# Mutating a minibinder against a gammaproteobacterial thioesterase

The target is a thioesterase from Gammaproteobacteria: MAGVRTFSGVAHTWLCDEMGHMNTRNYVGMFDDAMQHFMLVLGHNAMVEGQRRLGWADVRHEIDYKAEVPEGALVHVECEVLRVGNSSITYRQTLILSESNEVAAVNKATSVLFDLKQRSATSIPDMMRERAALRLAEDAA

The starting binder is: MRVEIVFELKVKLGDYQRFDFEKNGKEFRIVVSEKKRRFKLYSLDGDEPKPLEVSKAKVEKLSPTRLRVIIDTDLPDN

Predicted complex (target, then binder):
């Protein structure tokens, strides 16, 4: 088990197309929700006063779609860190069919931390670097 | 429980690194920064890494690329 679970959901009817499978835009929506929770795991809590000045900008997604998600399926997303730059984190998100453990999609993502008041990229704080190291993927460690 | 670990530094002595090890049939993870002379120890027995209390710790640089960490934890020896 490599990642932390940051999202759990259901492929509800309204997320699916006429063929009874989840629409690809909803894969991205689930990855985005998972990213928000992952950043909390890494130490960015918007409810902490100084940290409301910080935000994440998505700069790259590379998504491999590996299996269809049938209507009604239970899913979850696991996240793990691949690399930490000066102002960026590269991480992997894996969408998994929870009942079978089959991988439905893999997203390699890069997000940049920026100061919302200054509107510029800012360095990843030491505490977040420490937490990111805890979550390094096996193939990145 | 006392743990002594020697490991190779992958990044050139400034960033946190992660190492996993086994002792007494249990799995552990250590996150270490040689530059900051800091580390944290975690148990991997559950679904999530659980931080462990460390009562005593010593970090020794054995070479430019090798680090020894000696720690006492509140887990029992078994």
């Amino acid at each position: 088990m490599a990642g932390v679970r940051t999202f759990s959901g259901v492929a509800h009817t309204w997320l699916c197309d006429e063929m009874g499978h989840m629409n690809t835009r909803n894969y991205v929506g689930m990855f985005d929700d998972a990213m928000q929770h992952f950043m909390l795991v890494l130490g960015h809590n918007a409810m902490v006063e100084g940290q409301r000045r910080l935000g994440w900008a998505d700069v790259r997604h590379e998504i491999d779609y590996k299996a269809e998600v049938p209507e009604g399926a239970l899913v979850h997303v696991e996240c793990e860190v691949l690399r930490v730059g000066n102002s960026s984190i590269t991480y992997r998100q894996t969408l998994i069919l929870s009942e079978s453990n089959e991988v439905a999609a893999v997203n390699k993502a890069t997000s940049v931390l920026f100061d919302l008041k200054q509107r510029s990229a800012t360095s990843i704080p030491d505490m977040m670097r420490e937490r990111a190291a805890l979550r390094l993927a096996e193939d990145a460690a | 429980m006392r743990v002594e670990i020697v490991f190779e530094l992958k990044v050139k002595l400034g960033d946190y690194q992660r190492f996993d090890f086994e002792k007494n049939g249990k799995e552990f993870r250590i996150v270490v920064s040689e530059k900051k002379r800091r580390f944290k120890l975690y148990s991997l027995d559950g679904d999530e890494p659980k931080p462990l209390e460390v009562s005593k710790a010593k970090v020794e640089k054995l070479s430019p690329t090798r680090l020894r960490v000696i720690i006492d934890t509140d887990l029992p020896d078994n």

Every structure and outcome here is a computational prediction about the binding interface, and none has been measured.

1. Q: Do K10→R and K40→M help or harm predicted binding? A: They harm it. In the starting binder, loop residue K10 hydrogen-bonds to the backbone of the target's A141, and K40, on strand 5, forms a salt bridge with the target's E130. Methionine cannot pair with that charge, which may contribute, but the variant has no reliable pose to inspect. The starting design remains the current lead.

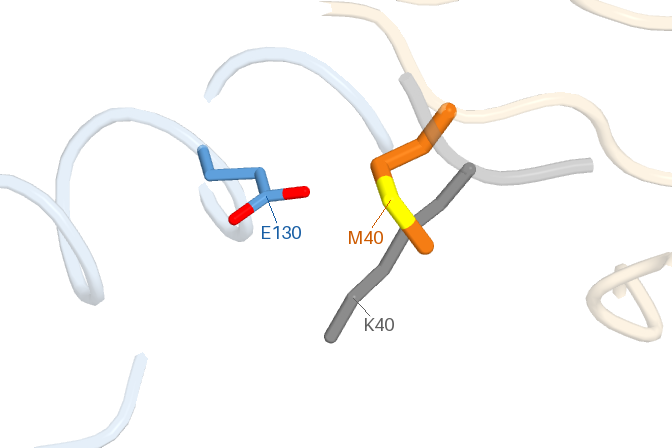
K40→M beside the target's E130, with the old side chain gray, the new one orange and target residues blue. These views use one predicted model apiece and draw its polar contacts as dashes; the text counts only contacts that most of the models share.

2. Q: What affinity change is expected from Y16→F with Y42→R? A: A large decrease. The binder's Y16, on strand 3, hydrogen-bonds to the target's D126 and lies against D126, R129 and E130 on a helix. Its Y42, on strand 5, rests on the target's L134. Phenylalanine lacks the hydrogen-bonding hydroxyl, and arginine brings charge to a nonpolar contact. Either could explain why the model cannot place this design with confidence, and neither is kept.

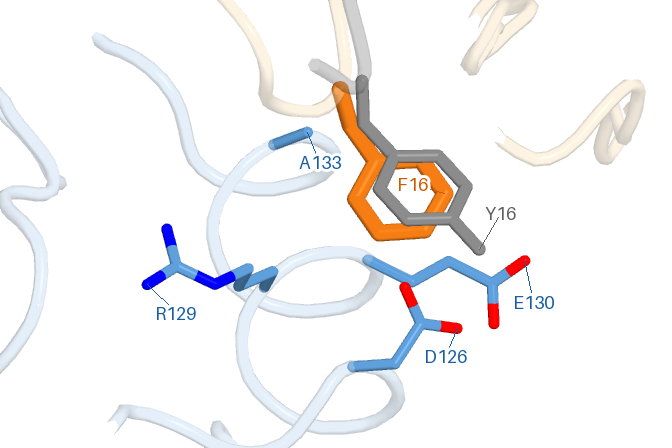
Y16→F, overlaid on the earlier pose, with the target's D126, R129, E130 and A133.

3. Q: Do R18→L and P49→E make a better or a worse predicted binder? A: A far worse one. The binder's R18, on strand 3, hydrogen-bonds to the backbone of the target's L136, packs against that residue and pairs with E138. Its loop residue P49 sits against the target's L134 and R135. No dependable pose emerges, but leucine cannot supply arginine's polar bonds, and glutamate lacks proline's rigid ring. The current lead stands.

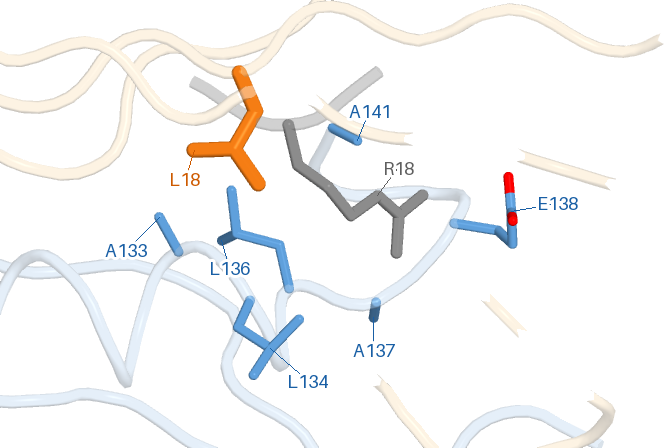
R18→L, overlaid on the earlier pose, near the target's L134, L136 and E138.

4. Q: How do R18→A and Y42→N rate for predicted binding? A: Very harmful, most likely. Both mutations shorten side chains that reach the target, R18 to L136 and E138, and Y42 to L134. Losing cover over those leucines is a plausible cause, though the new pose is uncertain and the two effects cannot be separated. Both are discarded.

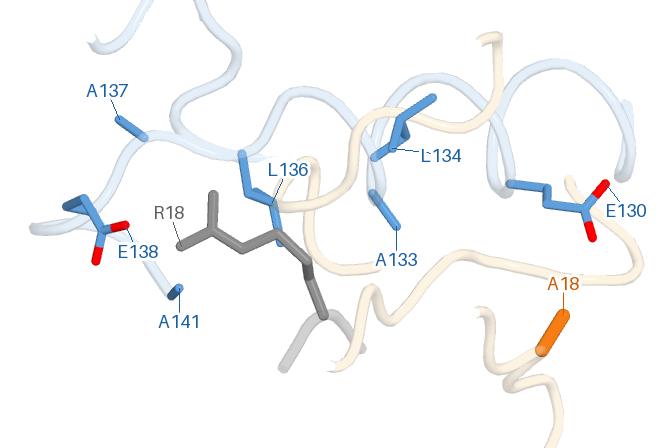
R18→A, overlaid on the earlier pose, near the target's L134, L136 and E138.

5. Q: Is predicted binding better after V11→K and K40→R, or not? A: Better, yes. Binder position 11, on strand 2, makes no lasting target contact before or after. R40 keeps the salt bridge to the target's E130 while giving up lysine's packing there. The contacts do not explain the gain. This design becomes the current lead, carrying both mutations.

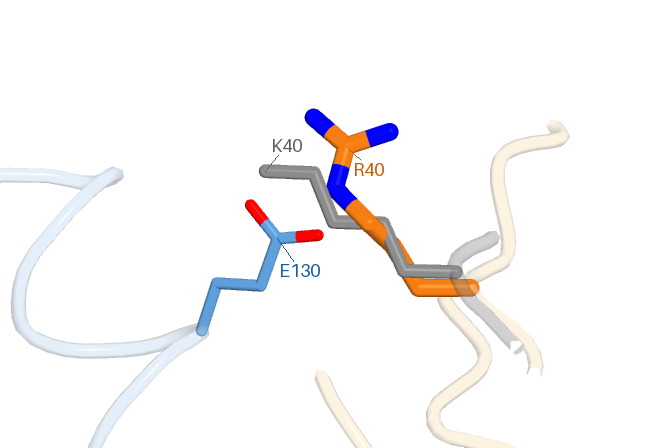
K40→R beside the target's E130.

6. Q: Do R18→K and R40→K help or harm modelled binding? A: They harm it. The binder's K18 still bonds to the backbone of the target's L136 but loses the salt bridge to E138. Its K40 pairs with the target's E130, while its R38 stops doing so. Positive charge alone may be insufficient at position 18, where arginine offers more reach, although both mutations could contribute. Both arginines stay.

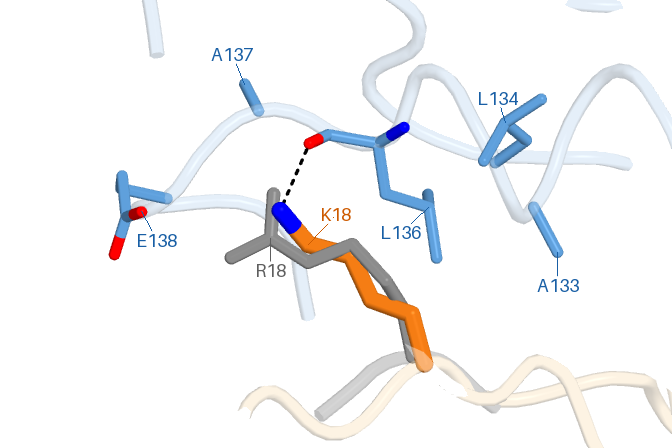
R18→K near the target's L134, L136 and E138.

7. Q: What is the expected affinity change for Y16→V with R38→M? A: A steep decrease. The binder's R38, on strand 5, forms salt bridges with the target's D126 and E130, both of which Y16 also touches. Two nonpolar replacements presumably suit this acidic helix face poorly, and the model finds no convincing placement. The current lead is unchanged.

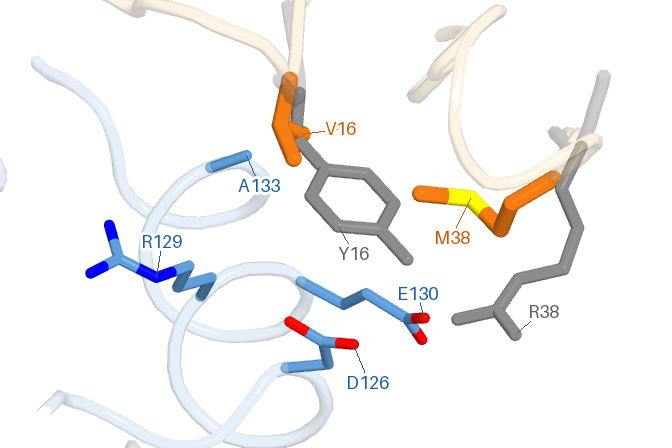
Y16→V and R38→M with the target's D126, R129, E130 and A133.

8. Q: Is the binder predicted to be better or worse with R29→F and E48→I? A: Much worse. Its R29, on strand 4, leans on the target's L134 and hydrogen-bonds to that residue's backbone, while its loop residue E48 pairs with the target's R135. Neither replacement side chain can make those polar bonds, which may be why no trustworthy pose appears. Neither is carried forward.

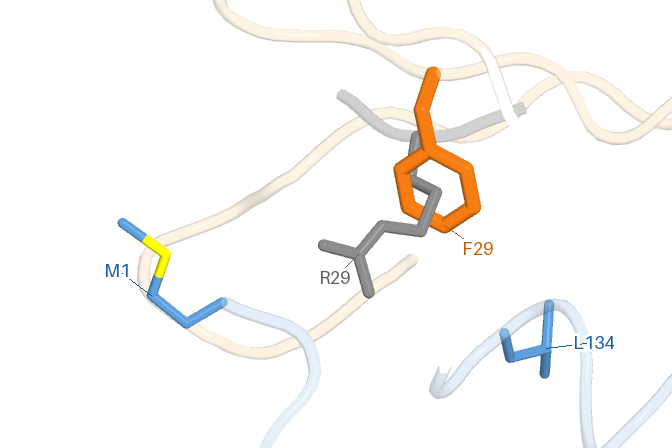
R29→F with the target's M1 and L134.

9. Q: How should we rate L13→V and V31→I for computed binding? A: Highly beneficial, most likely. On binder strand 2, L13 has no consistent target contact, whereas V13 nestles among the target's V84, R129, A132, A133 and L136. On strand 4, I31 touches the target's A133 and L134 just as valine does. The binder's K11 and R29 now engage the target's E138, although salt bridges from R38 to the target's D126 and from R40 to its E130 disappear. Compact valine seems to fit this mostly nonpolar patch, but I31 may share the credit. Both join the current lead.

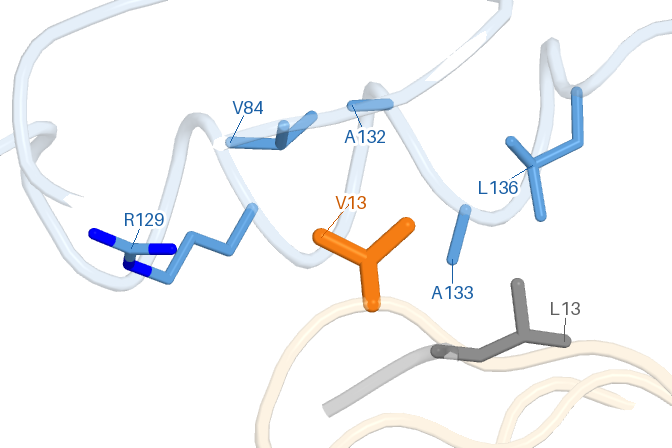
L13→V, with the old binder overlaid on the new pose, among the target's V84, R129, A132, A133 and L136.

10. Q: Does predicted binding improve after K11→V and V13→L? A: No, it is far worse. The binder's V11 touches the target's L136 but loses lysine's hydrogen bonds to the backbone of E138 and A140. L13 still reaches the patch, exchanging the target's R129 for R83. The binder's R29 loses its bridge to E138, while R38 and R40 regain theirs to the helix, apparently too little compensation. K11 and V13 stay.

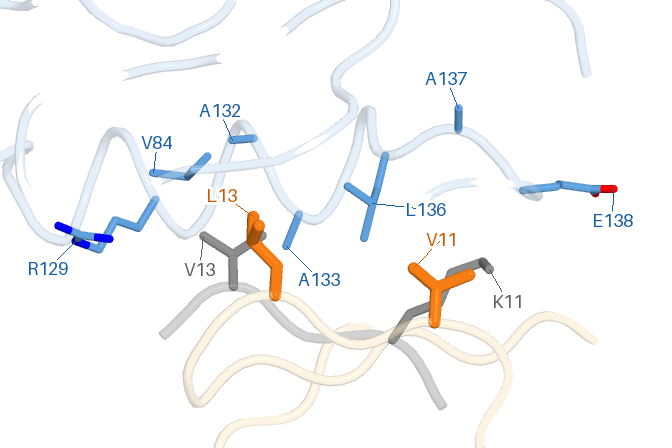
V13→L and K11→V with the target's V84, A132, A133, L136 and E138.

11. Q: What should we expect of affinity with K11→R and R18→A? A: A large predicted drop. Both new side chains only graze the target, losing K11's backbone bonds to its E138 and A140 and R18's to its L136. The binder's R29 picks up backbone bonds to the target's A133 and L136 but releases E138. That rearrangement seems unable to replace the lost contacts, and the current lead holds.

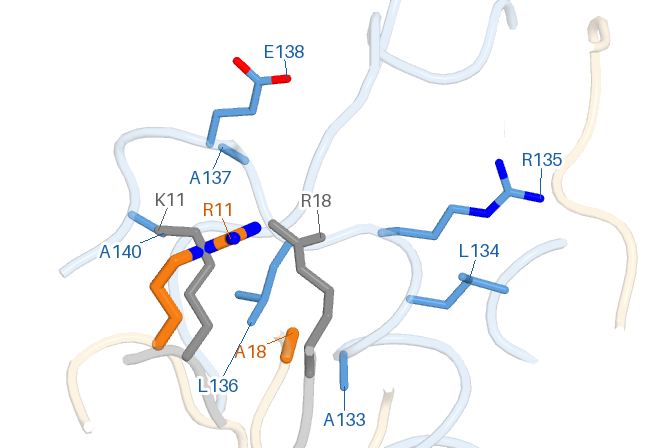
K11→R and R18→A near the target's A133, L136, E138 and A140.

12. Q: Do E4→D and K61→R help or harm binding in the model? A: They help. These binder positions lie on strands 1 and 6, and neither holds a steady contact with the target before or after. Both mutations preserve charge, and the contacts offer no explanation for the improvement. Both pass into the current lead.

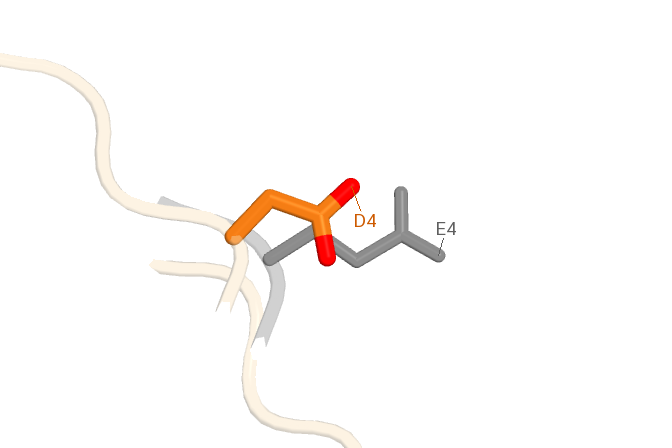
E4→D, with no target residue near enough to be drawn.

13. Q: Do R18→M and I31→Y yield a better or a worse modelled binder? A: A much worse one. The binder's R18 now bonds to the backbone of the target's L134 and L136 and pairs with E138, none of which methionine can reproduce. Tyrosine may also be too bulky where I31 meets the target's A133 and L134. Without a reliable pose these remain inferences. Both are dropped.

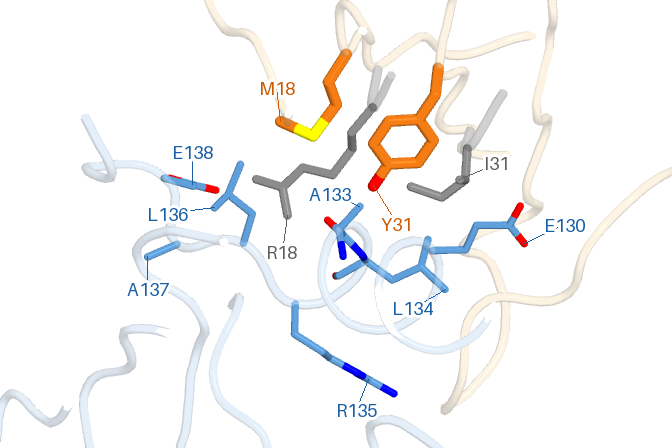
R18→M and I31→Y with the target's A133, L134, L136 and E138.

14. Q: What rating do K11→N and Y42→V earn for predicted binding? A: Strongly harmful, most likely. Asparagine may be too short to repeat K11's bond to the backbone of the target's E138, and valine offers the target's L134 less surface than Y42's ring does. The model cannot settle on a placement, and the current lead is retained.

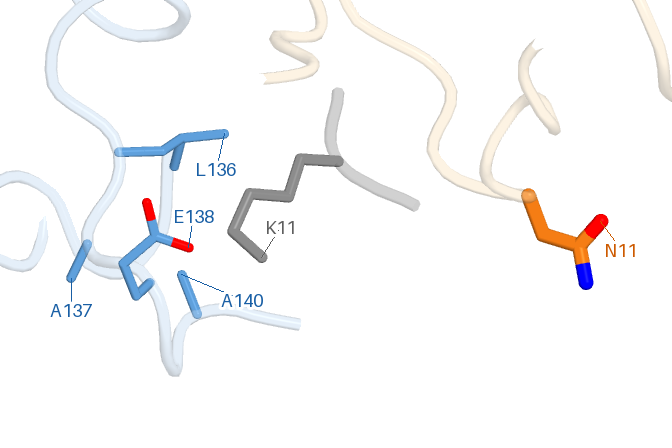
K11→N, overlaid on the earlier pose, with the target's L136, A137, E138 and A140.

15. Q: Is computed binding better after G46→L and E48→Y, or not? A: Not better, and in fact far worse. Both positions lie in a binder loop. G46 has no regular target contact, but glycine may permit a turn that leucine strains. Tyrosine removes the charge with which E48 pairs with the target's R135. The pose is too uncertain to check either idea, and neither mutation is kept.

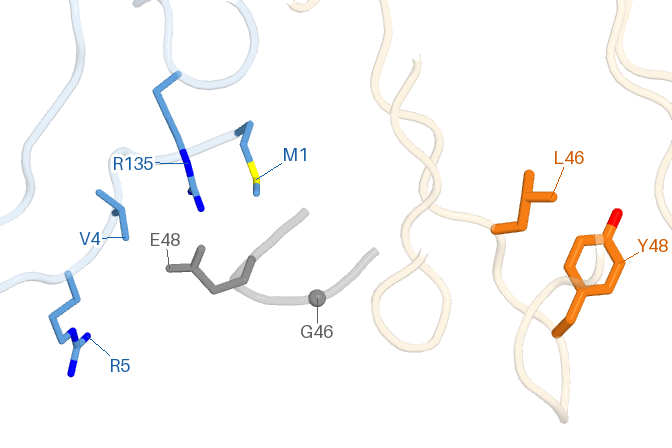
E48→Y and G46→L with the target's M1, V4, R5 and R135.

16. Q: Which way is affinity expected to move with K12→R and Y16→S? A: Sharply down. Binder position 12, on strand 2, merely brushes the target's L136 either way. Serine loses Y16's hydrogen bond to the target's D126 and nearly all its packing along the helix. That looks like the larger cause, though it is not isolated. The binder's R38 also stops packing against the target's E130. The current lead stays.

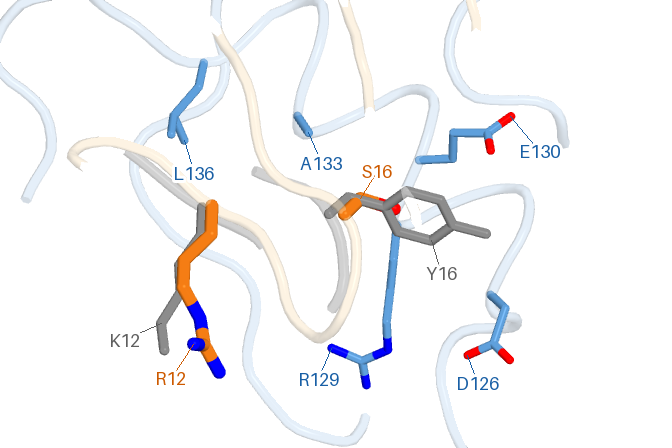
Y16→S and K12→R with the target's D126, R129, E130, A133 and L136.

17. Q: Would K12→F and V13→R give a better or a worse binder? A: A far worse one, by prediction. The binder's F12 finds no stable partner, while R13 leaves valine's patch and lies near the target's R83, where like charges probably repel. The binder's K11 also loses its hold on the target's E138. New contacts along the helix do not appear to make up for this, so both mutations are set aside.

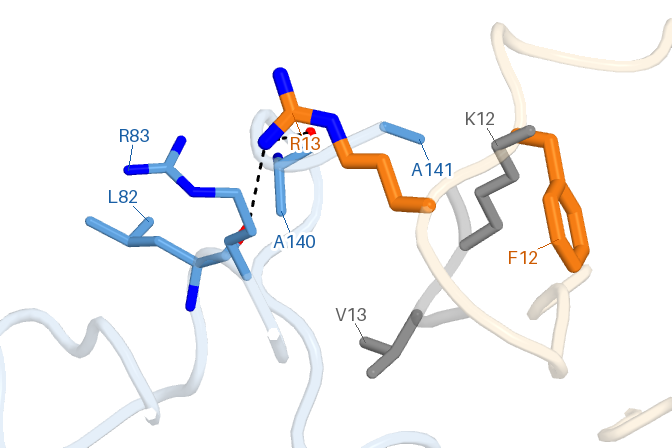
V13→R and K12→F, with the old binder overlaid on the new pose, near the target's L82, R83, A140 and A141.

18. Q: How do R18→L and R38→A rate for modelled binding? A: Very harmful, most likely. The binder's L18 rests against the target's A133 and L136 but gives up the backbone bonds and the E138 salt bridge. Its A38 no longer reaches the target's E130, and its R29 gains backbone bonds while losing its own bridge to E138. Nonpolar packing seems a poor substitute for this network. Both arginines remain.

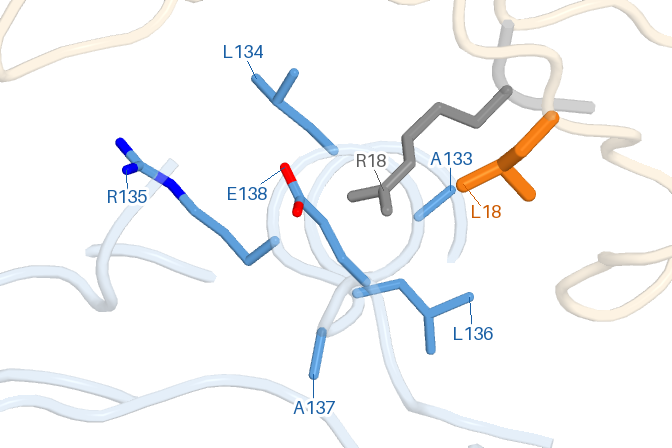
R18→L near the target's A133, L134, L136 and E138.

19. Q: Is predicted binding any better with K11→V and R40→N? A: No, it is worse. Binder position 40 only skims the target's E130 with either residue. Valine loses K11's backbone bond and packing at the target's E138, and the binder's R18 loses its salt bridge there too. The cost probably arises around E138, and the current lead is kept.

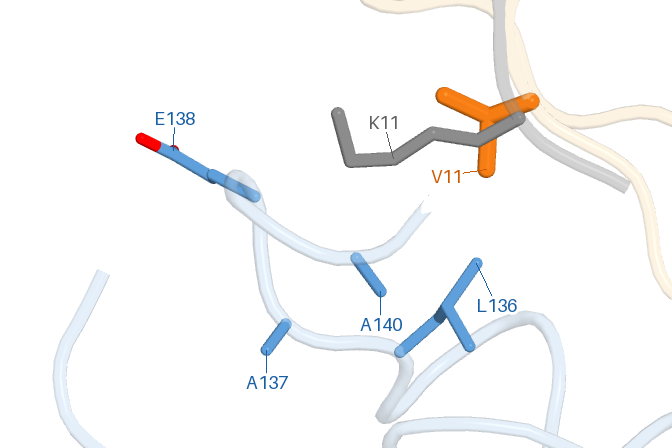
K11→V with the target's L136, A137, E138 and A140.

The best design overall is design 12, which carries E4→D, V11→K, L13→V, V31→I, K40→R and K61→R and is predicted to bind far better than the start.

Its sequence is: MRVDIVFELKKKVGDYQRFDFEKNGKEFRIIVSEKKRRFRLYSLDGDEPKPLEVSKAKVERLSPTRLRVIIDTDLPDN

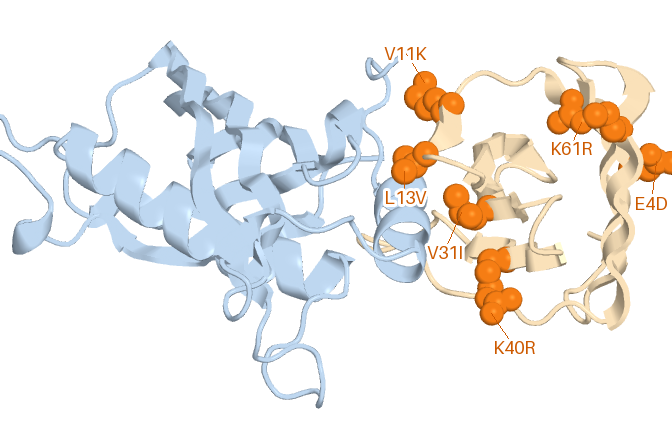
The whole final complex, with the target pale blue, the binder pale orange and side chains that differ from the start as orange spheres.

What does this target want from a binder? The predictions favor nonpolar packing around the end of its D126–R135 helix. A compact side chain, valine, suits binder position 13 against the target's V84, A132, A133 and L136, while the binder's I31, Y42 and P49 cover the target's L134.

Around that packing, they favor long, positive hydrogen-bond donors. The binder's K11, R18 and R29 bond to the target's backbone between L134 and E138, and both arginines pair with E138. Along the helix, the favored binder has an aromatic ring with a hydroxyl at position 16, together with complementary charges: K36 for the target's D126, R38 for its E130 and E48 for its R135.

The predictions disfavor every design that replaces R18, Y16, Y42 or E48, gives up K11, or puts arginine at position 13 or tyrosine at 31. Because the mutations come in pairs, these preferences are inferences, best supported where several designs agree, as at positions 11, 16 and 18.